Changing a minibinder against thymidylate synthase

The target is thymidylate synthase from Lactobacillaceae.

Target sequence: MEQNDAQKTPISFKGYRIKKLEYGLDVKVSKSDIEIQYGVSKDKKLGQVTITVNFNDESKNSHGILVVTGQFDLEDNLTEDQLHIFLGQNGAAILYPYVRSILSMITALDDNRVKILPTLNFVNLAKNNKIKREQ

Starting binder sequence: DDDDEEALDSEGTPFEIGATLRVKFNYNEETGAWTLSASLTVVTEDGEEVEVEIEEVEVAASEDFFEILLALLSMFLSLL

Nothing here has been assayed, and every structure and every effect on binding is a model's prediction.

The first mutant changes Ala19 to Gly, in the binder's first strand, and is predicted to gain a great deal of affinity. Ala19 hydrogen-bonds backbone to backbone with the target's Tyr38 and also packs against it, while glycine keeps only the backbone pairing. The binder shifts, bringing its Ile17 and Val42 against the target's His84, although it gives up hydrogen bonds to the target's Val40 and Gln37. My reading is that removing the methyl group lets the binder settle more comfortably around Tyr38. This mutant becomes the reference.

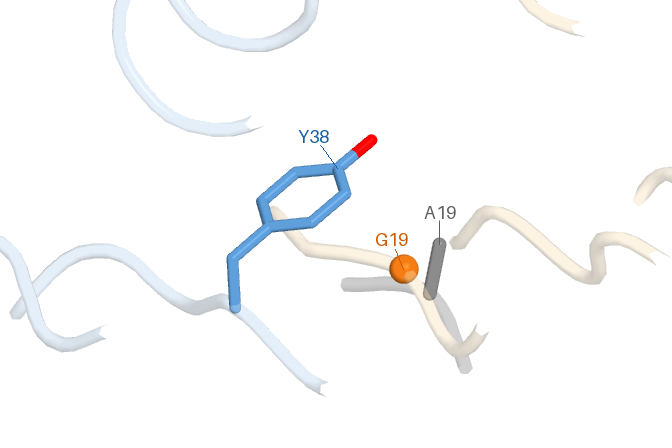
Ala19 to Gly beside Tyr38, with the old side chain in gray, the new residue in orange and the target's residues in blue. The close-ups each come from a single predicted structure, whose polar contacts are dashed; the description keeps to bonds found in a majority of the models.

Changing Ile17 to Pro and Leu21 to Tyr, both in that strand, renders the binder far less potent in the prediction. In the reference, Ile17 pairs with the backbone of the target's Val40 and touches Glu80, Leu83 and His84, while Leu21 pairs with and packs against the target's Ile36. The mutant cannot be placed reliably, so there are no new contacts to read. Proline lacks an amide hydrogen for strand pairing and tyrosine may be too bulky, but either could be responsible.

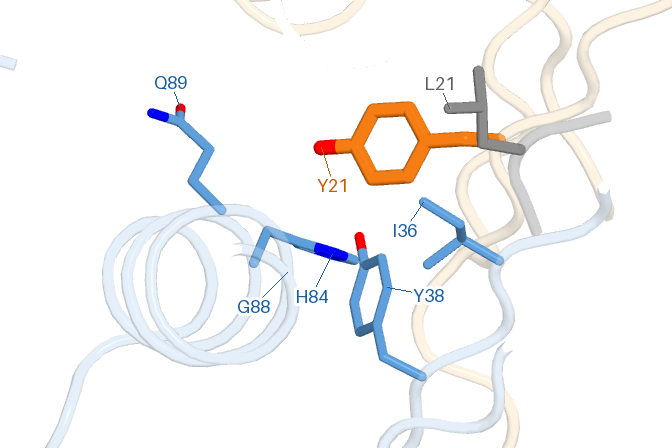
Leu21 to Tyr, laid onto the reference pose, with the target's Ile36, Tyr38, His84, Gly88 and Gln89.

For the Leu77 to Phe mutant, in the binder's helix, predicted affinity holds steady. Leucine rests on the target's His84 and Ile85, and the ring extends that contact to Tyr38, Gly88 and Gln89. There seems to be room for a phenyl group, but the broader contact brings no clear benefit, and Leu77 stays.

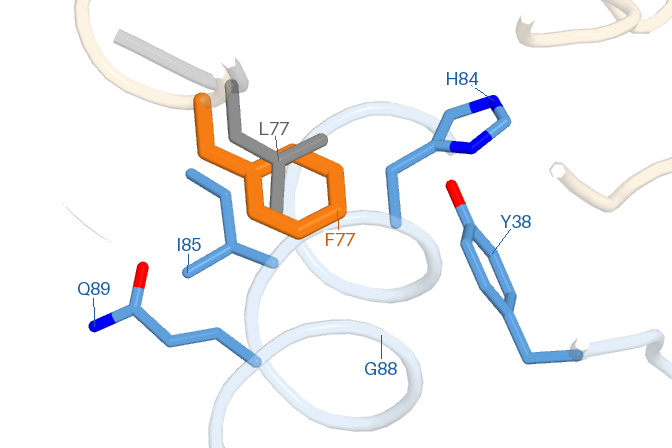
Leu77 to Phe among the target's Tyr38, His84, Ile85, Gly88 and Gln89.

The Gly18 to Leu mutant, back in the first strand, is predicted to gain affinity. Glycine only grazes the target here, whereas leucine pairs with the backbone of the target's Tyr38 and packs against Tyr38, Val40 and Leu83. As the binder shifts, the backbone bond to Val40 passes from its Ile17 to its Glu16. Leucine probably fills a hydrophobic space between the target's strand and helix, and it also suits a strand better than glycine does. This becomes the reference, carrying Leu18 and Gly19.

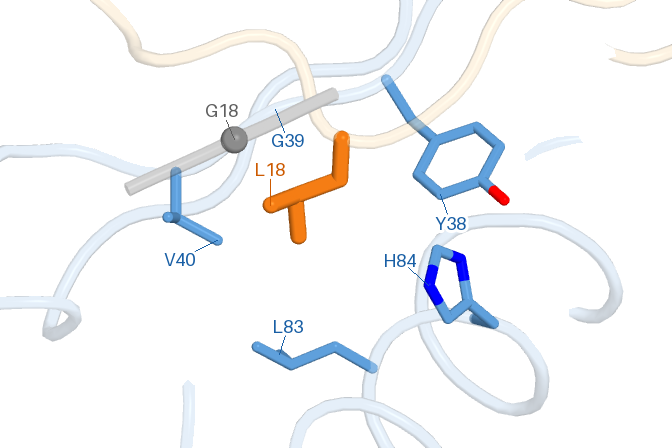
Gly18 to Leu with the target's Tyr38, Gly39, Val40, Leu83 and His84.

Glu16 to Ile in the first strand, together with Val42 to Glu in the second, leaves the binder much less potent by the model's estimate. Ile16 keeps the backbone bond to the target's Val40 and adds packing on Lys42. Glu42 still touches the target's His84, as valine did, and now hydrogen-bonds to it and to Tyr38. Those contacts look favorable and do not explain the loss. Partly burying a carboxylate could be costly, but the two changes cannot be separated, and both are dropped.

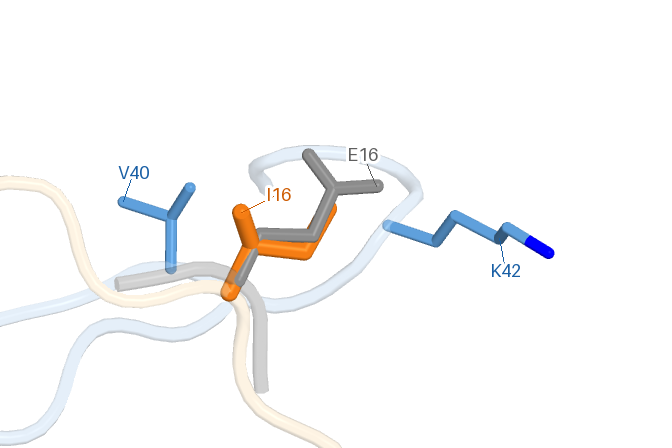
Glu16 to Ile beside the target's Val40 and Lys42.

With Phe15 to Tyr, in the loop before the binder's first strand, computed affinity is about the same. Phenylalanine lies across the target's Val40, Ser41, Leu46, Gly47 and Gln48, and tyrosine retains Val40 and Gln48. The hydroxyl finds no hydrogen-bond partner on the target, and the smaller footprint appears to cost little. The reference keeps Phe15.

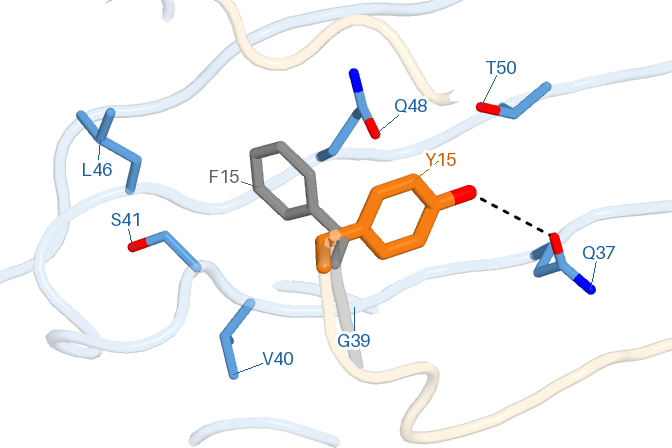
Phe15 to Tyr near the target's Val40, Ser41, Leu46 and Gln48.

The Glu6 to Gln mutant is expected to keep its affinity. This position lies in the binder's N-terminal loop, and neither side chain makes lasting contact with the target, so the missing charge presumably goes unnoticed. The change is not kept.

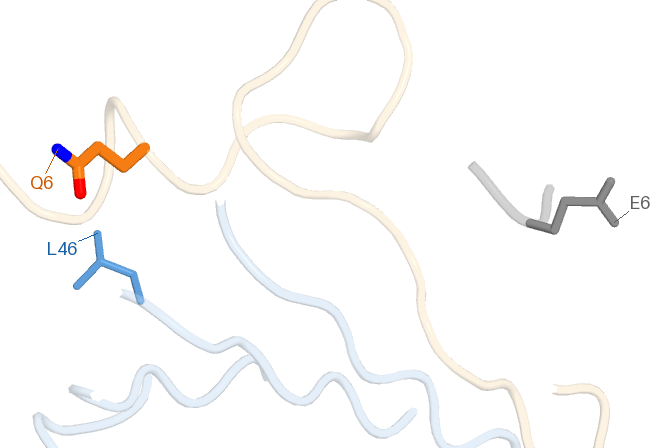
Glu6 to Gln near the target's Leu46, with the old binder laid onto the new pose.

Ser74 to Asp, in the helix, makes the binder neither more nor less potent in the model. Serine just brushes the target's Gln89, and aspartate forms a hydrogen bond with it. Such a bond may do little more than replace those both groups make with water. Ser74 stays.

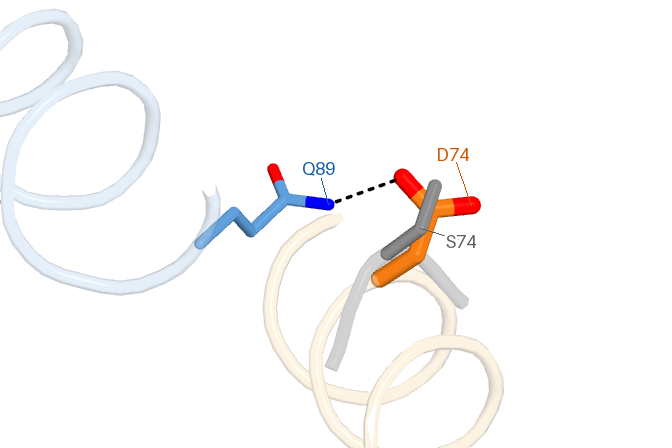
Ser74 to Asp beside the target's Gln89.

For Phe65 to Asn, near the start of the helix, predicted affinity hardly moves. The ring packs on the target's Ile34, and asparagine loses that contact, only skimming Tyr96 and Asn121. Meanwhile the binder's neighboring Phe66 picks up the target's Pro97. An aromatic group at position 65 appears dispensable, though the reference is unchanged.

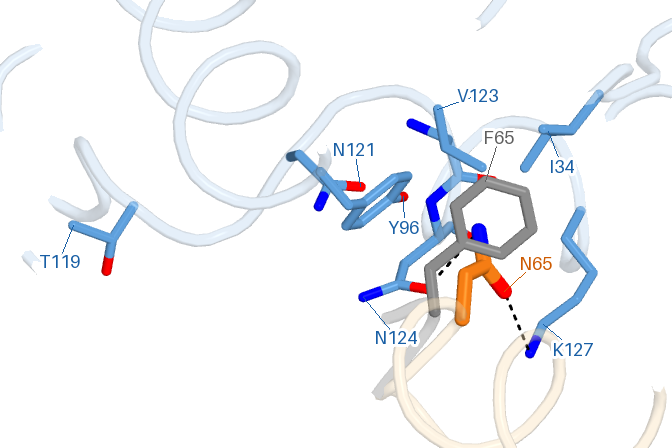
Phe65 to Asn with the target's Ile34, Tyr96 and Asn121.

The mutant combining Gly19 to Pro and Phe25 to Tyr, both in the first strand, is predicted to lose much of its affinity. Pro19 presses on the target's Tyr38 but no longer pairs with its backbone. Tyr25 keeps the backbone bond to the target's Ser32, adds packing from Ser32 to Ile34, and hydrogen-bonds to the backbone of Asn54. Elsewhere, the binder's Leu18 and Val42 come away from the target's Leu83 and His84. I suspect the proline, which interrupts the pairing and restores bulk where even alanine fared worse than glycine, but this mutant does not isolate it. Neither change is kept.

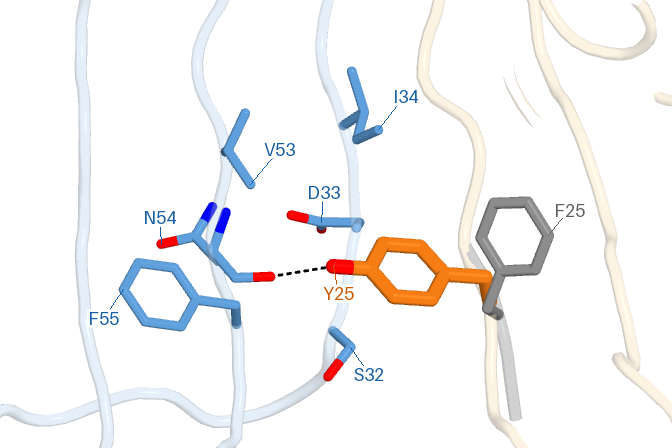
Phe25 to Tyr with the target's Ser32, Asp33, Ile34 and Asn54.

Glu45 to Leu, in the loop after the second strand, leaves the binder about as potent as before in the prediction. Glu45 sits close to the like charge of the target's Glu80. Leucine removes that apparent clash and keeps both the packing and the backbone hydrogen bond to Glu80, so the repulsion was probably mild. Glu45 remains.

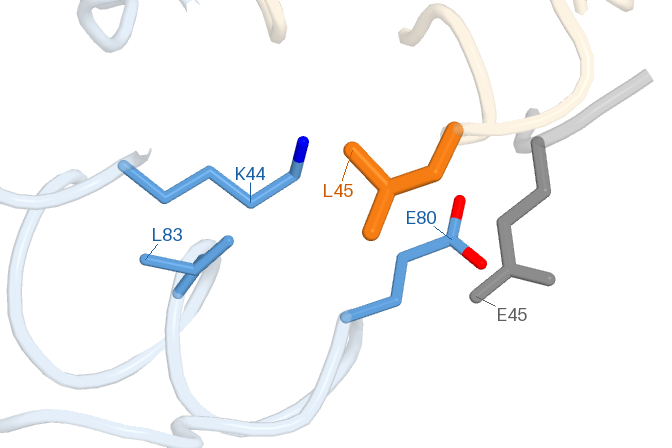
Glu45 to Leu near the target's Lys44, Glu80 and Leu83.

With Val23 to Asn in the first strand and Leu77 to Asn in the helix, computed affinity declines sharply. Asn23 preserves the backbone pairing with the target's Ile34 and adds a further hydrogen bond to that backbone. Asn77 scarcely reaches the target's His84 and Gln89, on which leucine packs in the reference. Both changes put a polar amide in place of a hydrophobic group, which could weaken the interface or the binder's own core. The blame cannot be divided, and both are dropped.

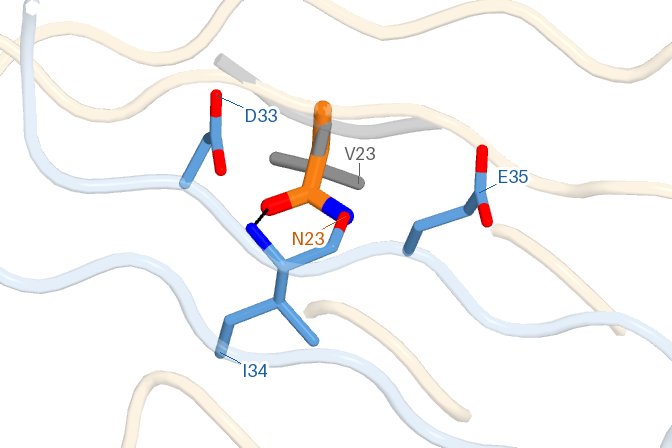
Val23 to Asn alongside the target's Asp33, Ile34 and Glu35.

The Arg22 to Leu mutant, in the first strand, keeps its predicted affinity. Arginine forms a salt bridge with the target's Glu35, and leucine trades this for packing against Asp33 and Glu35. Either the ion pair is worth little or the packing makes up for it. Arg22 stays.

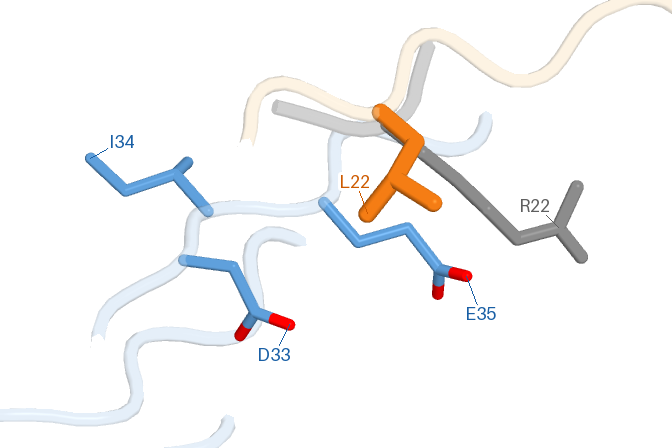
Arg22 to Leu across from the target's Asp33, Ile34 and Glu35.

Leu21 to Ile together with Val23 to Ile, both in the first strand, renders the binder far less potent in the model. The two positions keep their backbone bonds to the target's Ile36 and Ile34, respectively. Ile21 loses leucine's packing on Ile36, while Ile23 gains packing on Ile34. The lost contact is a plausible cause, though this pair alone cannot establish that. The reference stands.

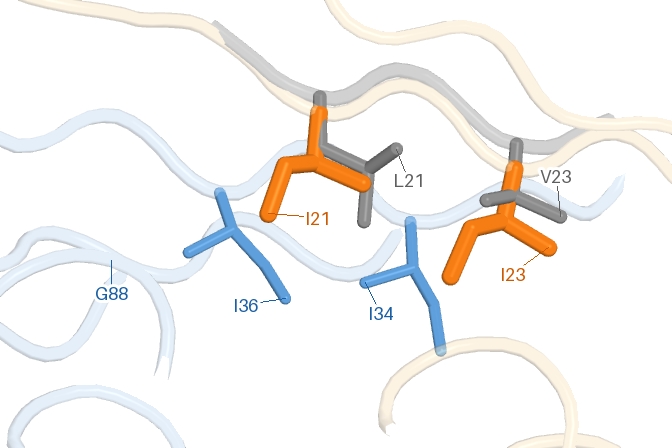
Leu21 to Ile and Val23 to Ile with the target's Ile34, Ile36 and Gly88.

For the Leu77 to Trp mutant, in the helix, predicted affinity declines. Tryptophan keeps leucine's contacts with the target's His84 and Gln89 and adds Ile85, but the binder shifts and its Phe65 leaves the target's Ile34. Since phenylalanine was tolerated here, the larger indole may exceed the room available against the target's helix. Leu77 is retained.

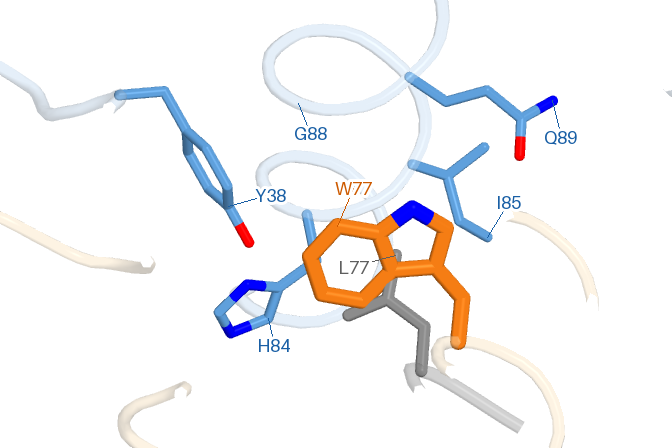
Leu77 to Trp among the target's Tyr38, His84, Ile85, Gly88 and Gln89.

The mutant with Val42 to Thr in the second strand and Phe65 to Ile in the helix is predicted to gain affinity. Threonine, close to valine in shape, still packs on the target's His84. Ile65 only grazes the target's Ile34 and Tyr96, where phenylalanine packed on Ile34. With the shift in pose, the binder's Phe15 gains the target's Gly39 and its Glu45 loses the backbone bond to Glu80. These contacts do not account for the gain, and neither change can be credited alone. Both go into the new reference.

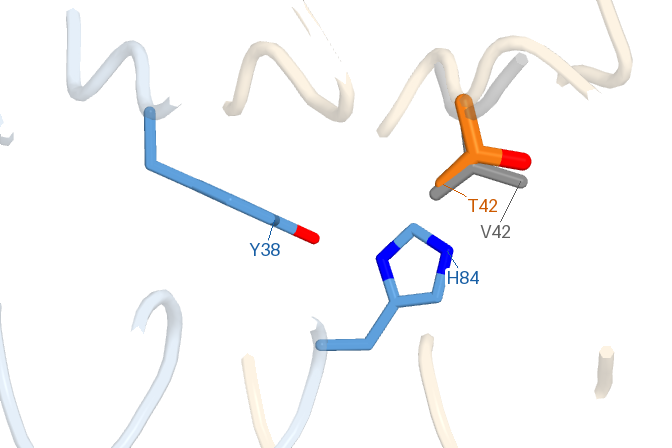
Val42 to Thr beside the target's Tyr38 and His84.

Leu21 to Ile, this time by itself, makes the binder much less potent in the prediction. Again the backbone bond to the target's Ile36 survives and the packing against it disappears. The two side chains are isomers, so shape is the likely explanation: isoleucine branches next to the backbone, while leucine carries its bulk farther out, where it can reach Ile36. This change could also account for the earlier loss when it accompanied Val23 to Ile. Leu21 stays.

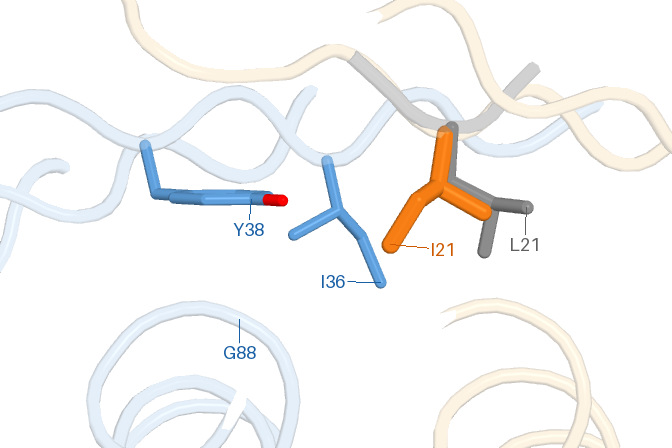
Leu21 to Ile with the target's Ile36, Tyr38 and Gly88.

For Phe15 to Tyr in the loop, combined with Ile17 to Leu in the first strand, computed affinity holds steady. Tyr15 keeps the ring's contacts with the target's Gly39, Val40 and Gln48 and adds Leu46 and Gly47. Leu17 rests on the target's Gln37, just as isoleucine does in the reference. Both positions seem to accept a close substitute, and neither change is adopted.

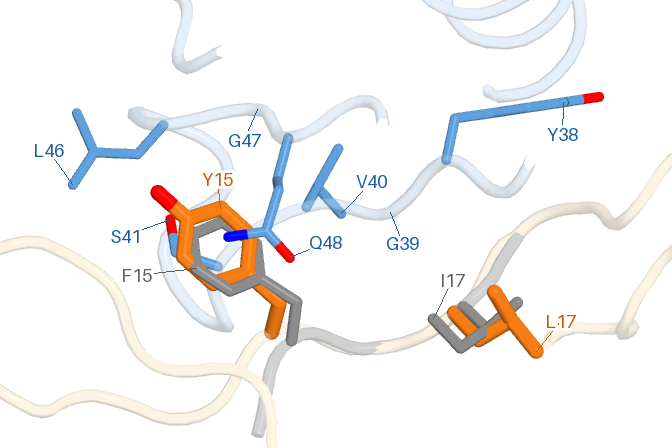
Phe15 to Tyr and Ile17 to Leu with the target's Tyr38, Gly39, Val40, Leu46, Gly47 and Gln48.

The best design overall carries Gly18 to Leu, Ala19 to Gly, Val42 to Thr and Phe65 to Ile. It is predicted to bind far better than the starting binder, and the model is confident of its interface.

Final binder sequence: DDDDEEALDSEGTPFEILGTLRVKFNYNEETGAWTLSASLTTVTEDGEEVEVEIEEVEVAASEDIFEILLALLSMFLSLL

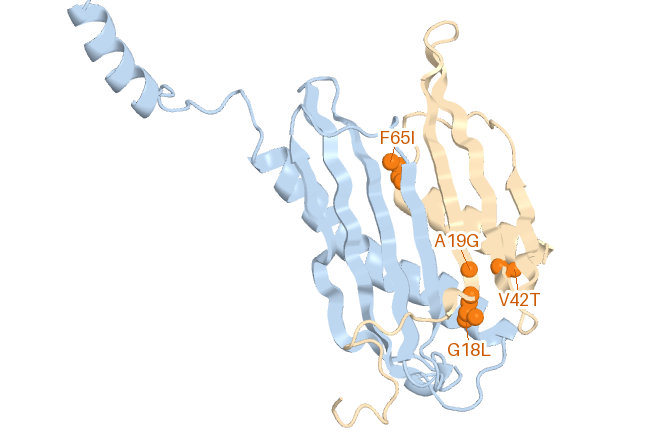
The whole final complex, with the target in pale blue, the binder in pale orange and the side chains that differ from the start as orange spheres.

What the predictions favor against this target is an unbroken strand, binder residues 16 to 25, paired backbone to backbone with the target's strand from Val40 back to Ser32. Along it they favor a hydrophobic side chain such as leucine at 18, reaching the target's Tyr38, Val40 and Leu83; glycine at 19, opposite Tyr38; and leucine specifically at 21, against Ile36. Just before the strand, either phenylalanine or tyrosine serves at 15.

The binder's helix supplies the other part of the modelled interface, with hydrophobic Phe66, Leu69, Leu70 and Leu73 covering the target's Gln89, Ala93 and Tyr96, and Asp64 pairing with the target's Arg100, although none of these was varied. Position 77 takes leucine or phenylalanine against the target's His84, which also meets a small, branched residue at binder position 42. The best design has threonine there, along with isoleucine at 65, where no ring seems necessary.

The predictions argue against isoleucine at 21 and tryptophan at 77. Less certainly, because these came in pairs, they argue against proline in the pairing strand, tyrosine at 21, isoleucine at 16 with glutamate at 42, and asparagine at 23 and 77. Adjusting charges and hydrogen bonds at 6, 22, 45 and 74 makes little predicted difference, so side-chain fit along the paired strand appears to matter most.